The target is a MerR family transcriptional regulator from an unclassified Pseudanabaena, possibly just one domain of the protein.

Target sequence: MCTKRDLERKFGIADTTVVRTLKACGLSTRKRRYTAEEVRQFEAARQLFKAGYSVSDVQRYFSLKEVSTDVSYYLQQETD

Starting antibody Fv, numbered sequentially along its heavy (H:) and light (L:) chains, with target residues left unprefixed below: VH: QVQLQQPGAELVKPGASVKLSCKASGYTFTGYYIHWVKQRPGHGLEWIGEINPKKGKVNYNEKIQKKATLTADKSSSTAFMQLSSLTSEDSAVYYCARSGVLDGFDVWGAGTTVTVSS VL: DILLTQSPAILSVSPGERVSFSCRASQSVYKSLHWYQQRTNGSPRLLIKYANTLASGIPSRFSGSGSGTDFTLSINSVESEDIANYYCQQSSSSTYTFGSGTKLEIK

The two are predicted to dock like this:
């Protein structure tokens, strides 16, 4: 559905940041197109990075929760 | 209810190996990382490594000579750490602990005291 | 590896006093810094996760602050049950590390 350039535009980020985010999700960086499910994983990783989580945190998250994209619980903890 | 059970003590001879167990109960074993932490008498805490029990992937502390081998058995909900070529420097309490996603080590075992004596 | 420096090594305070523990990281750990309590002969107990989030079952007199490289654990009114060693731990890198610890004593 989406190319890396589509992700750059959608999230307002550089191509190097797209590649880094794909790696953190455990997604291949060599695909031309990403599915809607892969884009949801990408978006979840972006939300976690914006909340101040490290690359290691995000990688460990996706390693246990292979397809989970509901990160709302973890985003709320920052305000407490 | 949530527990990590460890045997209390192991006495071993220098040069031998020991396999320490960490039996999980009260939660879904494959949903949490298992970590191992070493504490020598009078010293702080040293992270040894972690295992993802769902996938079996292990990540070791890169600064420590690899003495440990981490495994997990999903059918028994048990994590294991084998320590090899034991010396007196390996005498310590060894804890197992779990962590969920984006969480600290929220449950710890009581620790196994390993004594390496000549 | 990320070095965590805890200071001082020993804190000695009177009951009811406020106390603060310092943890400094050798490089930014973002908010991926956690605090543990370990009483004599006990296992470590998670107090604070991700710099400032109180762990389940931990009394509200404990709090955490900081981000990046400088972090603080505070107890706003120390109780005798708080006699313990306190450790910080980072999860920012693939290799986790603990601080050297600070011992809390009650006068």
């Amino acid at each position: 559905m989406c190319t890396k350039r589509d992700l750059e535009r959608k999230f307002g980020i550089a191509d190097t940041t797209v590649v880094r985010t794909l790696k953190a999700c455990g997604l291949s960086t060599r695909k031309r197109r990403y599915t809607a499910e892969e884009v949801r994983q990408f978006e979840a990783a972006r939300q976690l990075f914006k909340a101040g989580y490290s690359v290691s945190d995000v990688q460990r998250y996706f390693s246990l929760k292979e397809v989970s994209t509901d990160v709302s619980y973890y985003l709320q903890q920052e305000t407490d | 209810q949530v527990q990590l059970q460890q045997p209390g003590a192991e006495l071993v001879k220098p040069g031998a190996s020991v396999k320490l167990s960490c039996k999980a109960s009260g939660y879904t074993f494959t949903g949490y990382y298992i970590h191992w932490v070493k504490q020598r008498p009078g010293h702080g805490l040293e992270w040894i490594g972690e295992i993802n029990p769902k996938k079996g992937k292990v990540n070791y502390n890169e600064k420590i000579q690899k003495k440990a081998t981490l495994t997990a058995d999903k059918s028994s909900s048990t994590a294991f750490m084998q320590l090899s070529s034991l010396t007196s420097e390996d005498s310590a309490v060894y804890y197992c602990a779990r962590s969920g996603v984006l969480d600290g080590f929220d449950v710890w075992g009581a620790g196994t005291t390993v004594t390496v004596s000549s | 590896d990320i070095l965590l420096t805890q200071s001082p090594a020993i804190l000695s305070v009177s009951p009811g006093e406020r106390v603060s523990f310092s943890c400094r990281a050798s490089q930014s750990v973002y908010k991926s810094l956690h605090w543990y309590q370990q009483r004599t002969n006990g296992s470590p107990r998670l107090l604070i996760k991700y710099a400032n989030t109180l762990a389940s079952g931990i009394p509200s007199r404990f709090s955490g602050s900081g981000s990046g490289t400088d972090f603080t654990l505070s107890i706003n009114s120390v109780e005798s049950e708080d006699i313990a060693n306190y450790y910080c731990q980072q999860s920012s890198s693939s290799t986790y590390t603990f601080g050297s610890g600070t011992k809390l004593e009650i006068k």

Every structure and binding outcome here comes from prediction, and none has been measured.

What happens with Y to K at position H:32, E to G at H:50 and S to N at L:32? Predicted binding is sharply reduced, and the variant cannot be placed reliably on the target. In the starting design, H:E50 forms a salt bridge with R60, L:S32 hydrogen-bonds to D57, and H:Y32 only grazes L64. Glycine cannot replace that salt bridge, which makes it a plausible culprit, though any of the swaps could contribute.

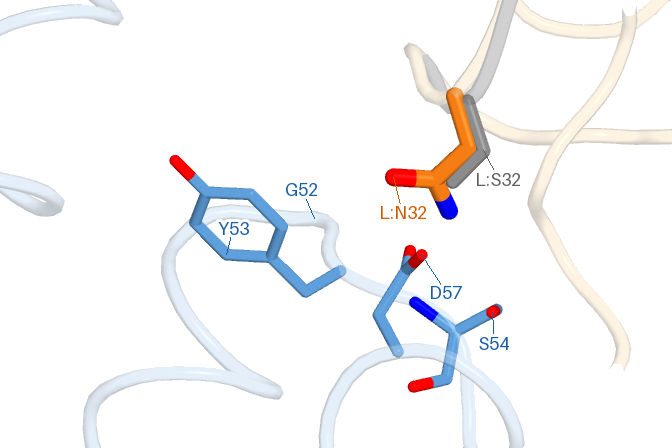
S to N at L:32 near G52, Y53, S54 and D57, overlaid on the earlier pose, with the old side chain gray, the new one orange and target residues blue. These views use one predicted model apiece and draw its polar contacts as dashes; the text goes by what most predictions agree on, which may be fewer bonds.

How about G to E at position H:31 with Y to V at L:96? Predicted binding is essentially unchanged. H:31 brushes L64 either way. In CDR-L3, the small valine gives up the tyrosine's hydrogen bond and most of its contact with R60, but the backbone of L:S91 picks up a bond to that arginine, perhaps compensating. The starting sequence remains the working design.

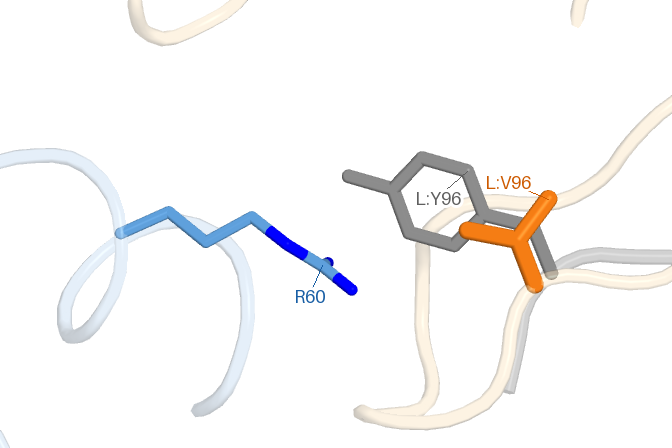
Y to V at L:96, beside R60.

What comes of L to T at position H:102, Y to H at L:30 and S to R at L:94? The set is predicted to be severely damaging, with no dependable binding pose. H:L102, in CDR-H3, normally nestles among L48, Y53, D57, Y61 and Y74, a largely hydrophobic pocket that would seem a poor home for a small polar threonine. L:S94 bonds to R60 through its backbone, so an arginine there might also bring charge repulsion. L:Y30 had only marginal contact.

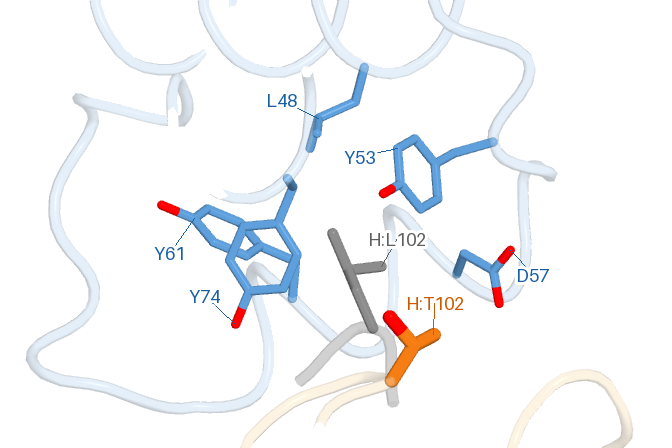
L to T at H:102, among L48, Y53, D57, Y61 and Y74.

Where do G to W at position H:31 and N to M at H:52 lead? Predicted binding is reduced. Despite its bulk, tryptophan makes no more of L64 than glycine did. In CDR-H2, methionine rests against S63 and L64 but cannot reproduce the asparagine's hydrogen bonds to the side chain and backbone of S63. That trade may be costly, although the two swaps cannot be separated.

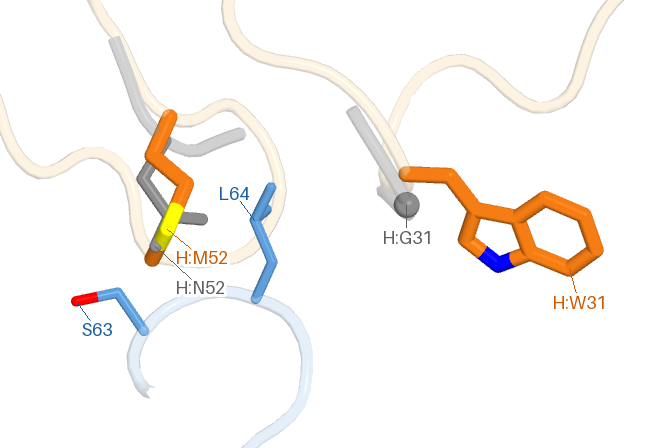
N to M at H:52 and G to W at H:31, with S63 and L64.

And V to P at position H:101, Y to Q at L:30 and K to I at L:31? Predicted binding is improved, and all three swaps enter the working design. Proline keeps the valine's contacts with Y61, L64, K65 and Y74, and may stiffen CDR-H3. In CDR-L1, glutamine settles against S54, which the tyrosine hardly reached. Isoleucine loses the lysine's hydrogen bond to the A51 backbone but still lies against G52 and Y53. The credit belongs to the group.

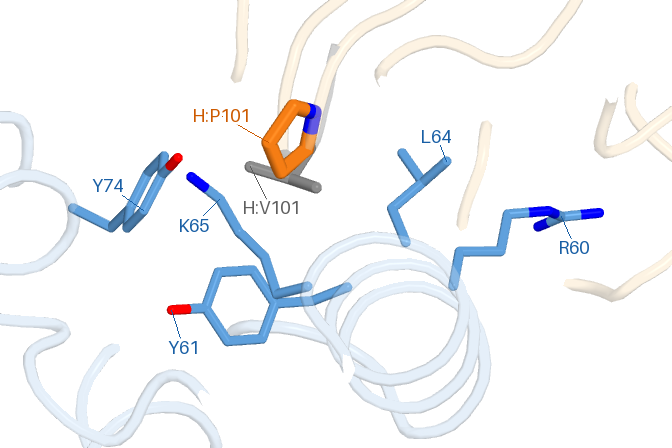
V to P at H:101, with R60, Y61, L64, K65 and Y74.

What do Y to L at position H:33, T to Y at L:53 and S to D at L:94 do? They are predicted to be tolerated, without a gain, and are not kept. Leucine preserves the packing against R60 and L64 while dropping a hydrogen bond to the R60 backbone. L:53 exchanges a bond to the Q77 backbone for contact with Q76, and L:94 exchanges its backbone bond to R60 for a bond to S56.

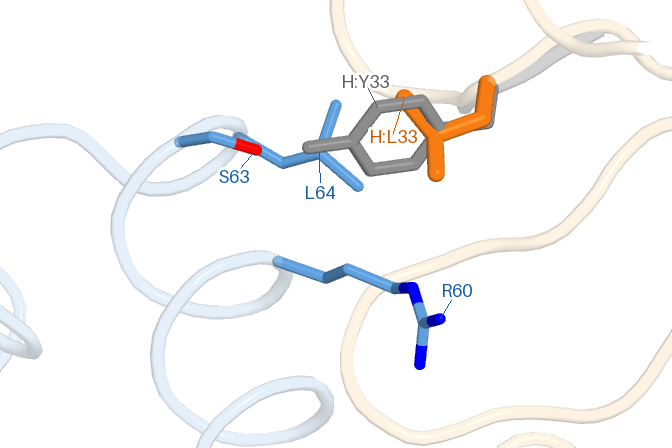
Y to L at H:33, near R60, S63 and L64.

How does the design respond to Y to M at position H:33, N to S at H:52 and T to R at L:53? Predicted binding holds steady, and the working design stands. Methionine retains only the L64 contact, while arginine bonds to Y73 instead of Q77. Serine makes no lasting contact, but H:N52 is itself only skimming S63 and L64 at this stage, so there may be little to lose.

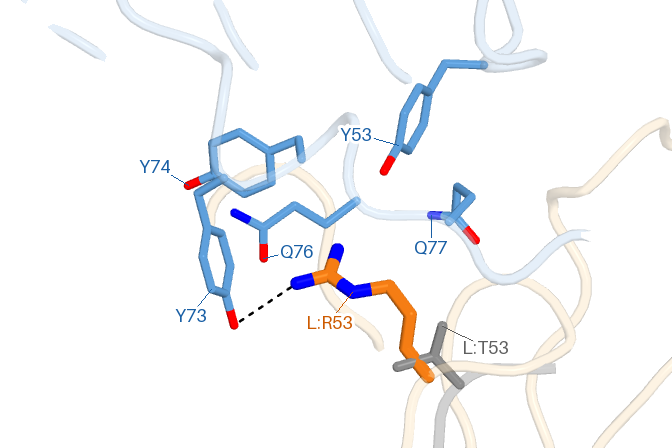
T to R at L:53, with target residues Y53, Y73, Y74, Q76 and Q77.

What about L to I at position H:102 alone? This swap is predicted to be damaging. Isoleucine touches the same five residues, L48, Y53, D57, Y61 and Y74, so the contacts do not explain the loss. It branches closer to the backbone than leucine, as threonine does, which suggests that the pocket selects for shape as well as hydrophobicity.

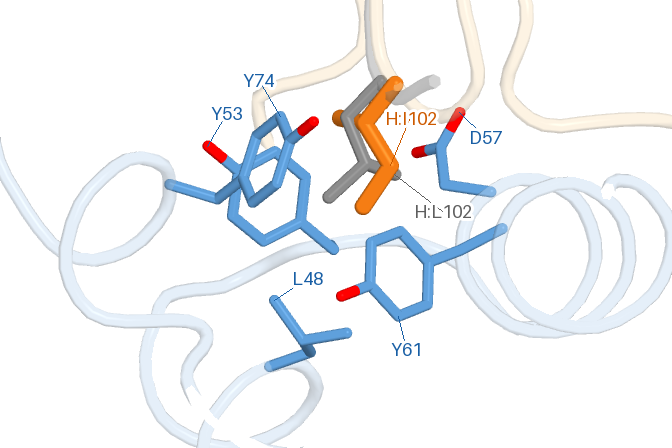
L to I at H:102, surrounded by L48, Y53, D57, Y61 and Y74.

What follows from S to A at position L:92 and Y to M at L:96? Predicted binding is about the same, so neither is adopted. The backbone bond from L:92 moves from S54 to S56. Methionine lies against R60 without the tyrosine's hydrogen bond, and the L:S91 backbone again steps in. The tyrosine's hydroxyl looks dispensable.

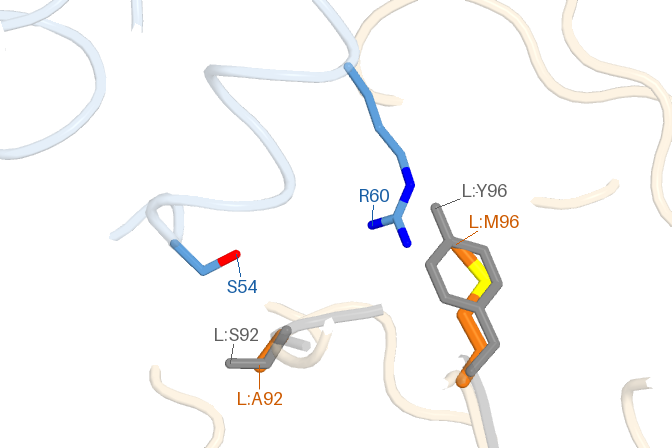
S to A at L:92 and Y to M at L:96, with S54 and R60.

How do I to L at position L:31, Y to R at L:50 and S to N at L:94 fare? Together they reduce predicted binding. Leucine loses steady contact with G52 and Y53, and asparagine loses the backbone bond to R60. In CDR-L2, arginine engages Y53 but, despite its opposite charge, fails to keep the tyrosine's hold on D57. L:S32 and L:S91 also let go of D57, and the unravelling of this polar network probably outweighs the new bonds to R60 and Y73 elsewhere.

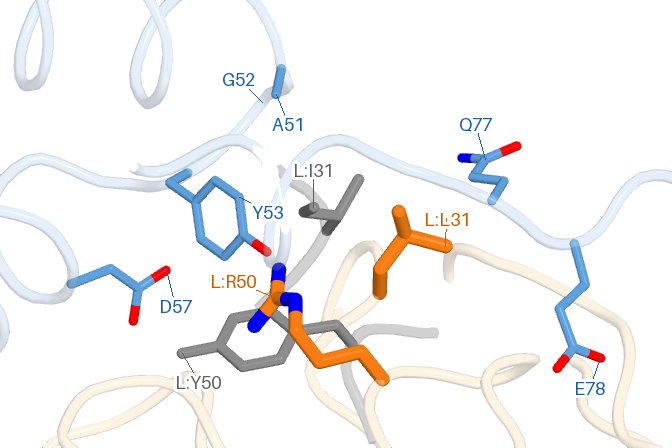
Y to R at L:50 and I to L at L:31, with A51, G52, Y53, D57, Q77 and E78.

What is the effect of T to Y at position L:53 with S to A at L:92? The pair is predicted to be tolerated, leaving the working design as it is. This time tyrosine keeps the bond to the Q77 backbone and also leans on that residue. Alanine merely brushes S54 and S56, without the earlier backbone bond. Both positions appear forgiving.

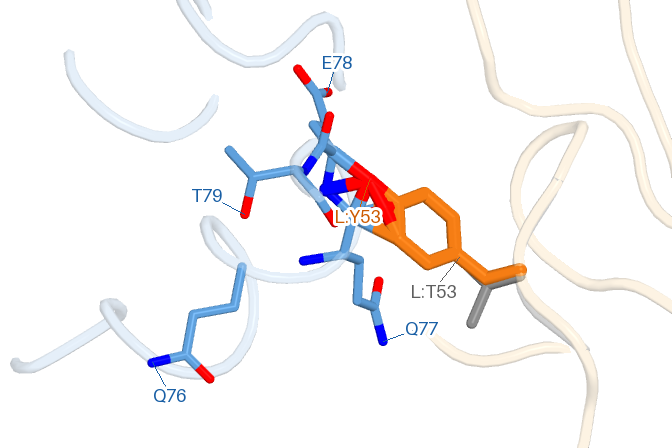
T to Y at L:53, near Q76, Q77, E78 and T79.

Suppose the swaps are Y to S at position H:33, I to T at L:31 and S to D at L:93? Predicted binding is reduced. Serine scarcely reaches L64 and leaves R60 altogether. Threonine replaces packing against G52 and Y53 with a bond to the G52 backbone, and L:93 keeps its backbone bond to R60 but not to S56. The H:E50 salt bridge and the bond from L:S91 to D57 also disappear, and new backbone bonds from CDR-L3 seem insufficient to replace them.

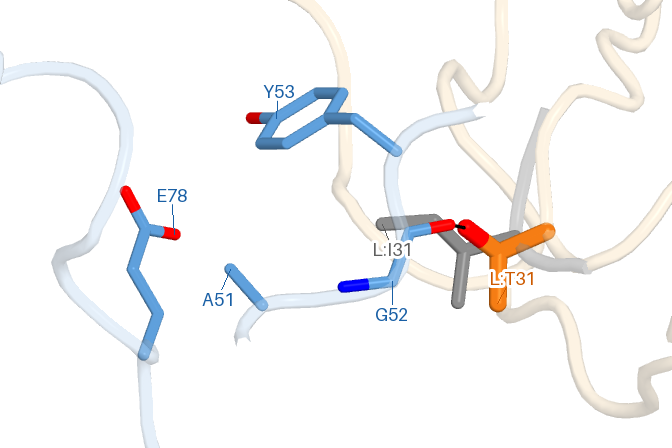
I to T at L:31, with A51, G52, Y53 and E78.

What does pairing G to N at position H:31 with Y to L at H:33 bring? The combination is predicted to be advantageous, and both join the working design. These CDR-H1 contacts offer little explanation. Asparagine only grazes L64, as glycine did, and leucine packs against R60 and L64 without the tyrosine's hydrogen bond. Across the interface, L:Q30 gains contact with G52. The leucine appeared earlier in a neutral combination, so it cannot claim the gain alone.

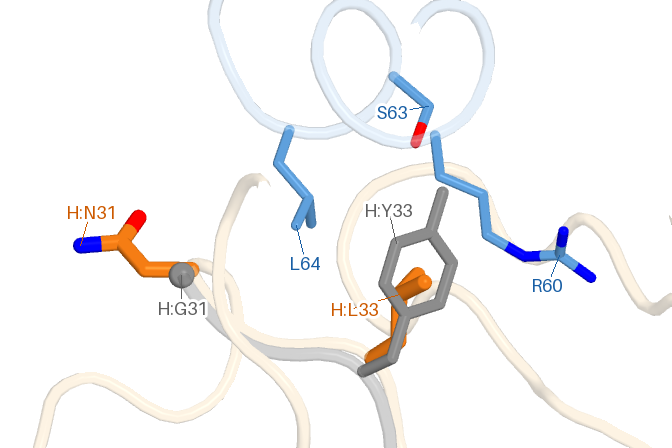
Y to L at H:33 and G to N at H:31, with R60, S63 and L64.

How do E to Q at position H:50 and I to Q at L:31 play out? They are predicted to be damaging. At H:50, glutamine has roughly the glutamate's shape but no charge, and the salt bridge to R60 dwindles to a faint touch. At L:31, packing against G52 and Y53 gives way to glancing contacts with A51, G52 and E78. Either loss could account for the result.

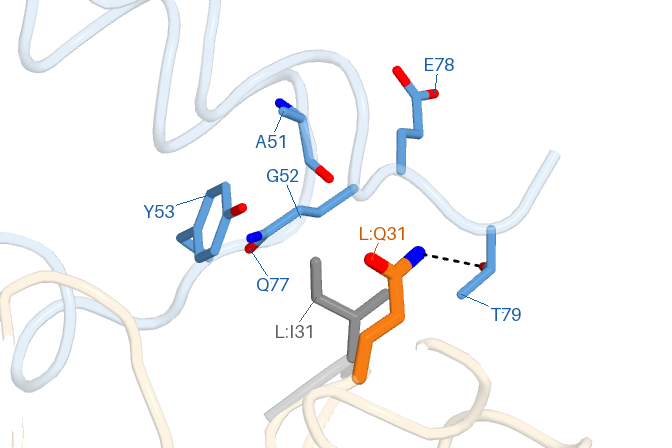
I to Q at L:31, near A51, G52, Y53, Q77, E78 and T79.

What does S to T at position L:91 do by itself? Predicted binding is reduced. The serine bonds to D57 and, through its backbone, to S54, whereas threonine makes only a backbone bond to R60. H:E50 also loses its salt bridge and packing with R60. One extra methyl group may be enough to crowd this spot and disturb the hold on both charged residues.

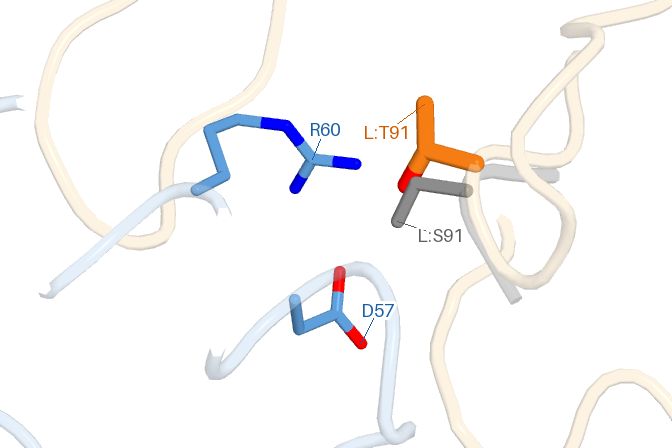
S to T at L:91, with D57 and R60.

And K to G at position H:54 by itself? Predicted binding is improved, and the swap is carried into the working design. The lysine's salt bridge with E66 is gone and glycine just skims K65, while neighboring H:K55 gains packing against S63. Glycine may let CDR-H2 settle more comfortably, or removing a positive charge near K65 may help. The bridge to E66 appears expendable.

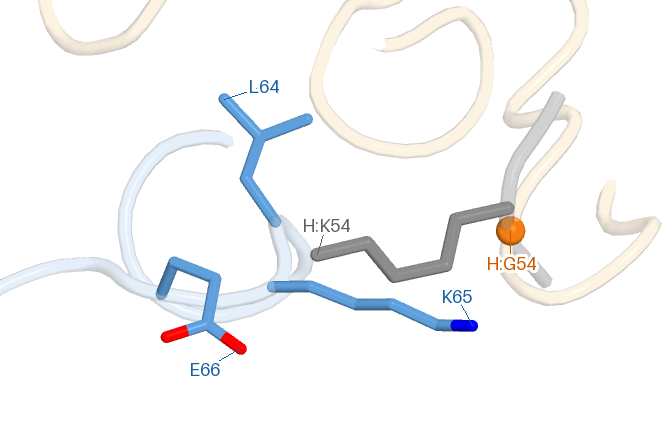
K to G at H:54, near L64, K65 and E66.

What happens with E to V at position H:50 alone? This is predicted to be severely damaging, and it is discarded. Valine has no stable contact where glutamate packed against R60 and paired with its charge. H:N52 also loses a bond to S63, and L:Q30 slips from G52 to S54. Together with the glycine and glutamine variants, this points to a need for negative charge here.

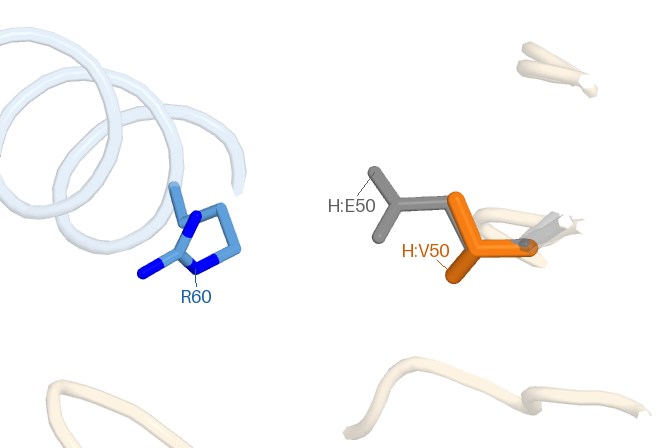
E to V at H:50, beside R60.

The best design overall is the one that gained H:G54. It also carries H:N31, H:L33, H:P101, L:Q30 and L:I31. Its predicted binding is greatly improved over the start, and its interface is modelled with confidence.

Final sequence: VH: QVQLQQPGAELVKPGASVKLSCKASGYTFTNYLIHWVKQRPGHGLEWIGEINPGKGKVNYNEKIQKKATLTADKSSSTAFMQLSSLTSEDSAVYYCARSGPLDGFDVWGAGTTVTVSS VL: DILLTQSPAILSVSPGERVSFSCRASQSVQISLHWYQQRTNGSPRLLIKYANTLASGIPSRFSGSGSGTDFTLSINSVESEDIANYYCQQSSSSTYTFGSGTKLEIK

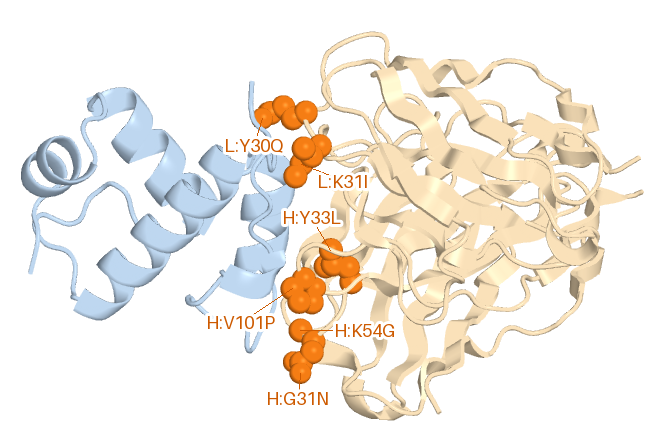
The whole final complex, with the target pale blue, the binder pale orange and the side chains that differ from the start as orange spheres.

For this target, the predictions favor a binder that holds both R60 and D57 and fills the adjacent pocket. R60 calls for glutamate at H:50, supported by backbone bonds from CDR-L3. D57 calls for hydrogen bonds from L:S32, L:Y50 and L:S91, with serine preferred to threonine at L:91. The pocket formed by L48, Y53, Y61 and Y74 favors leucine at H:102.

Around that core, the favored design packs H:L33 against R60 and L64, H:P101 against Y61 and L64, and L:I31 against G52 and Y53, although those swaps were only tried in groups. H:N52 and H:K55 bond to S63, and glycine does better than lysine at H:54. L:53, L:92 and L:96 allow some variety. The predictions argue against removing the charge at H:50, putting beta-branched residues at H:102 or L:91, and giving up the bonds to D57 for new contacts elsewhere.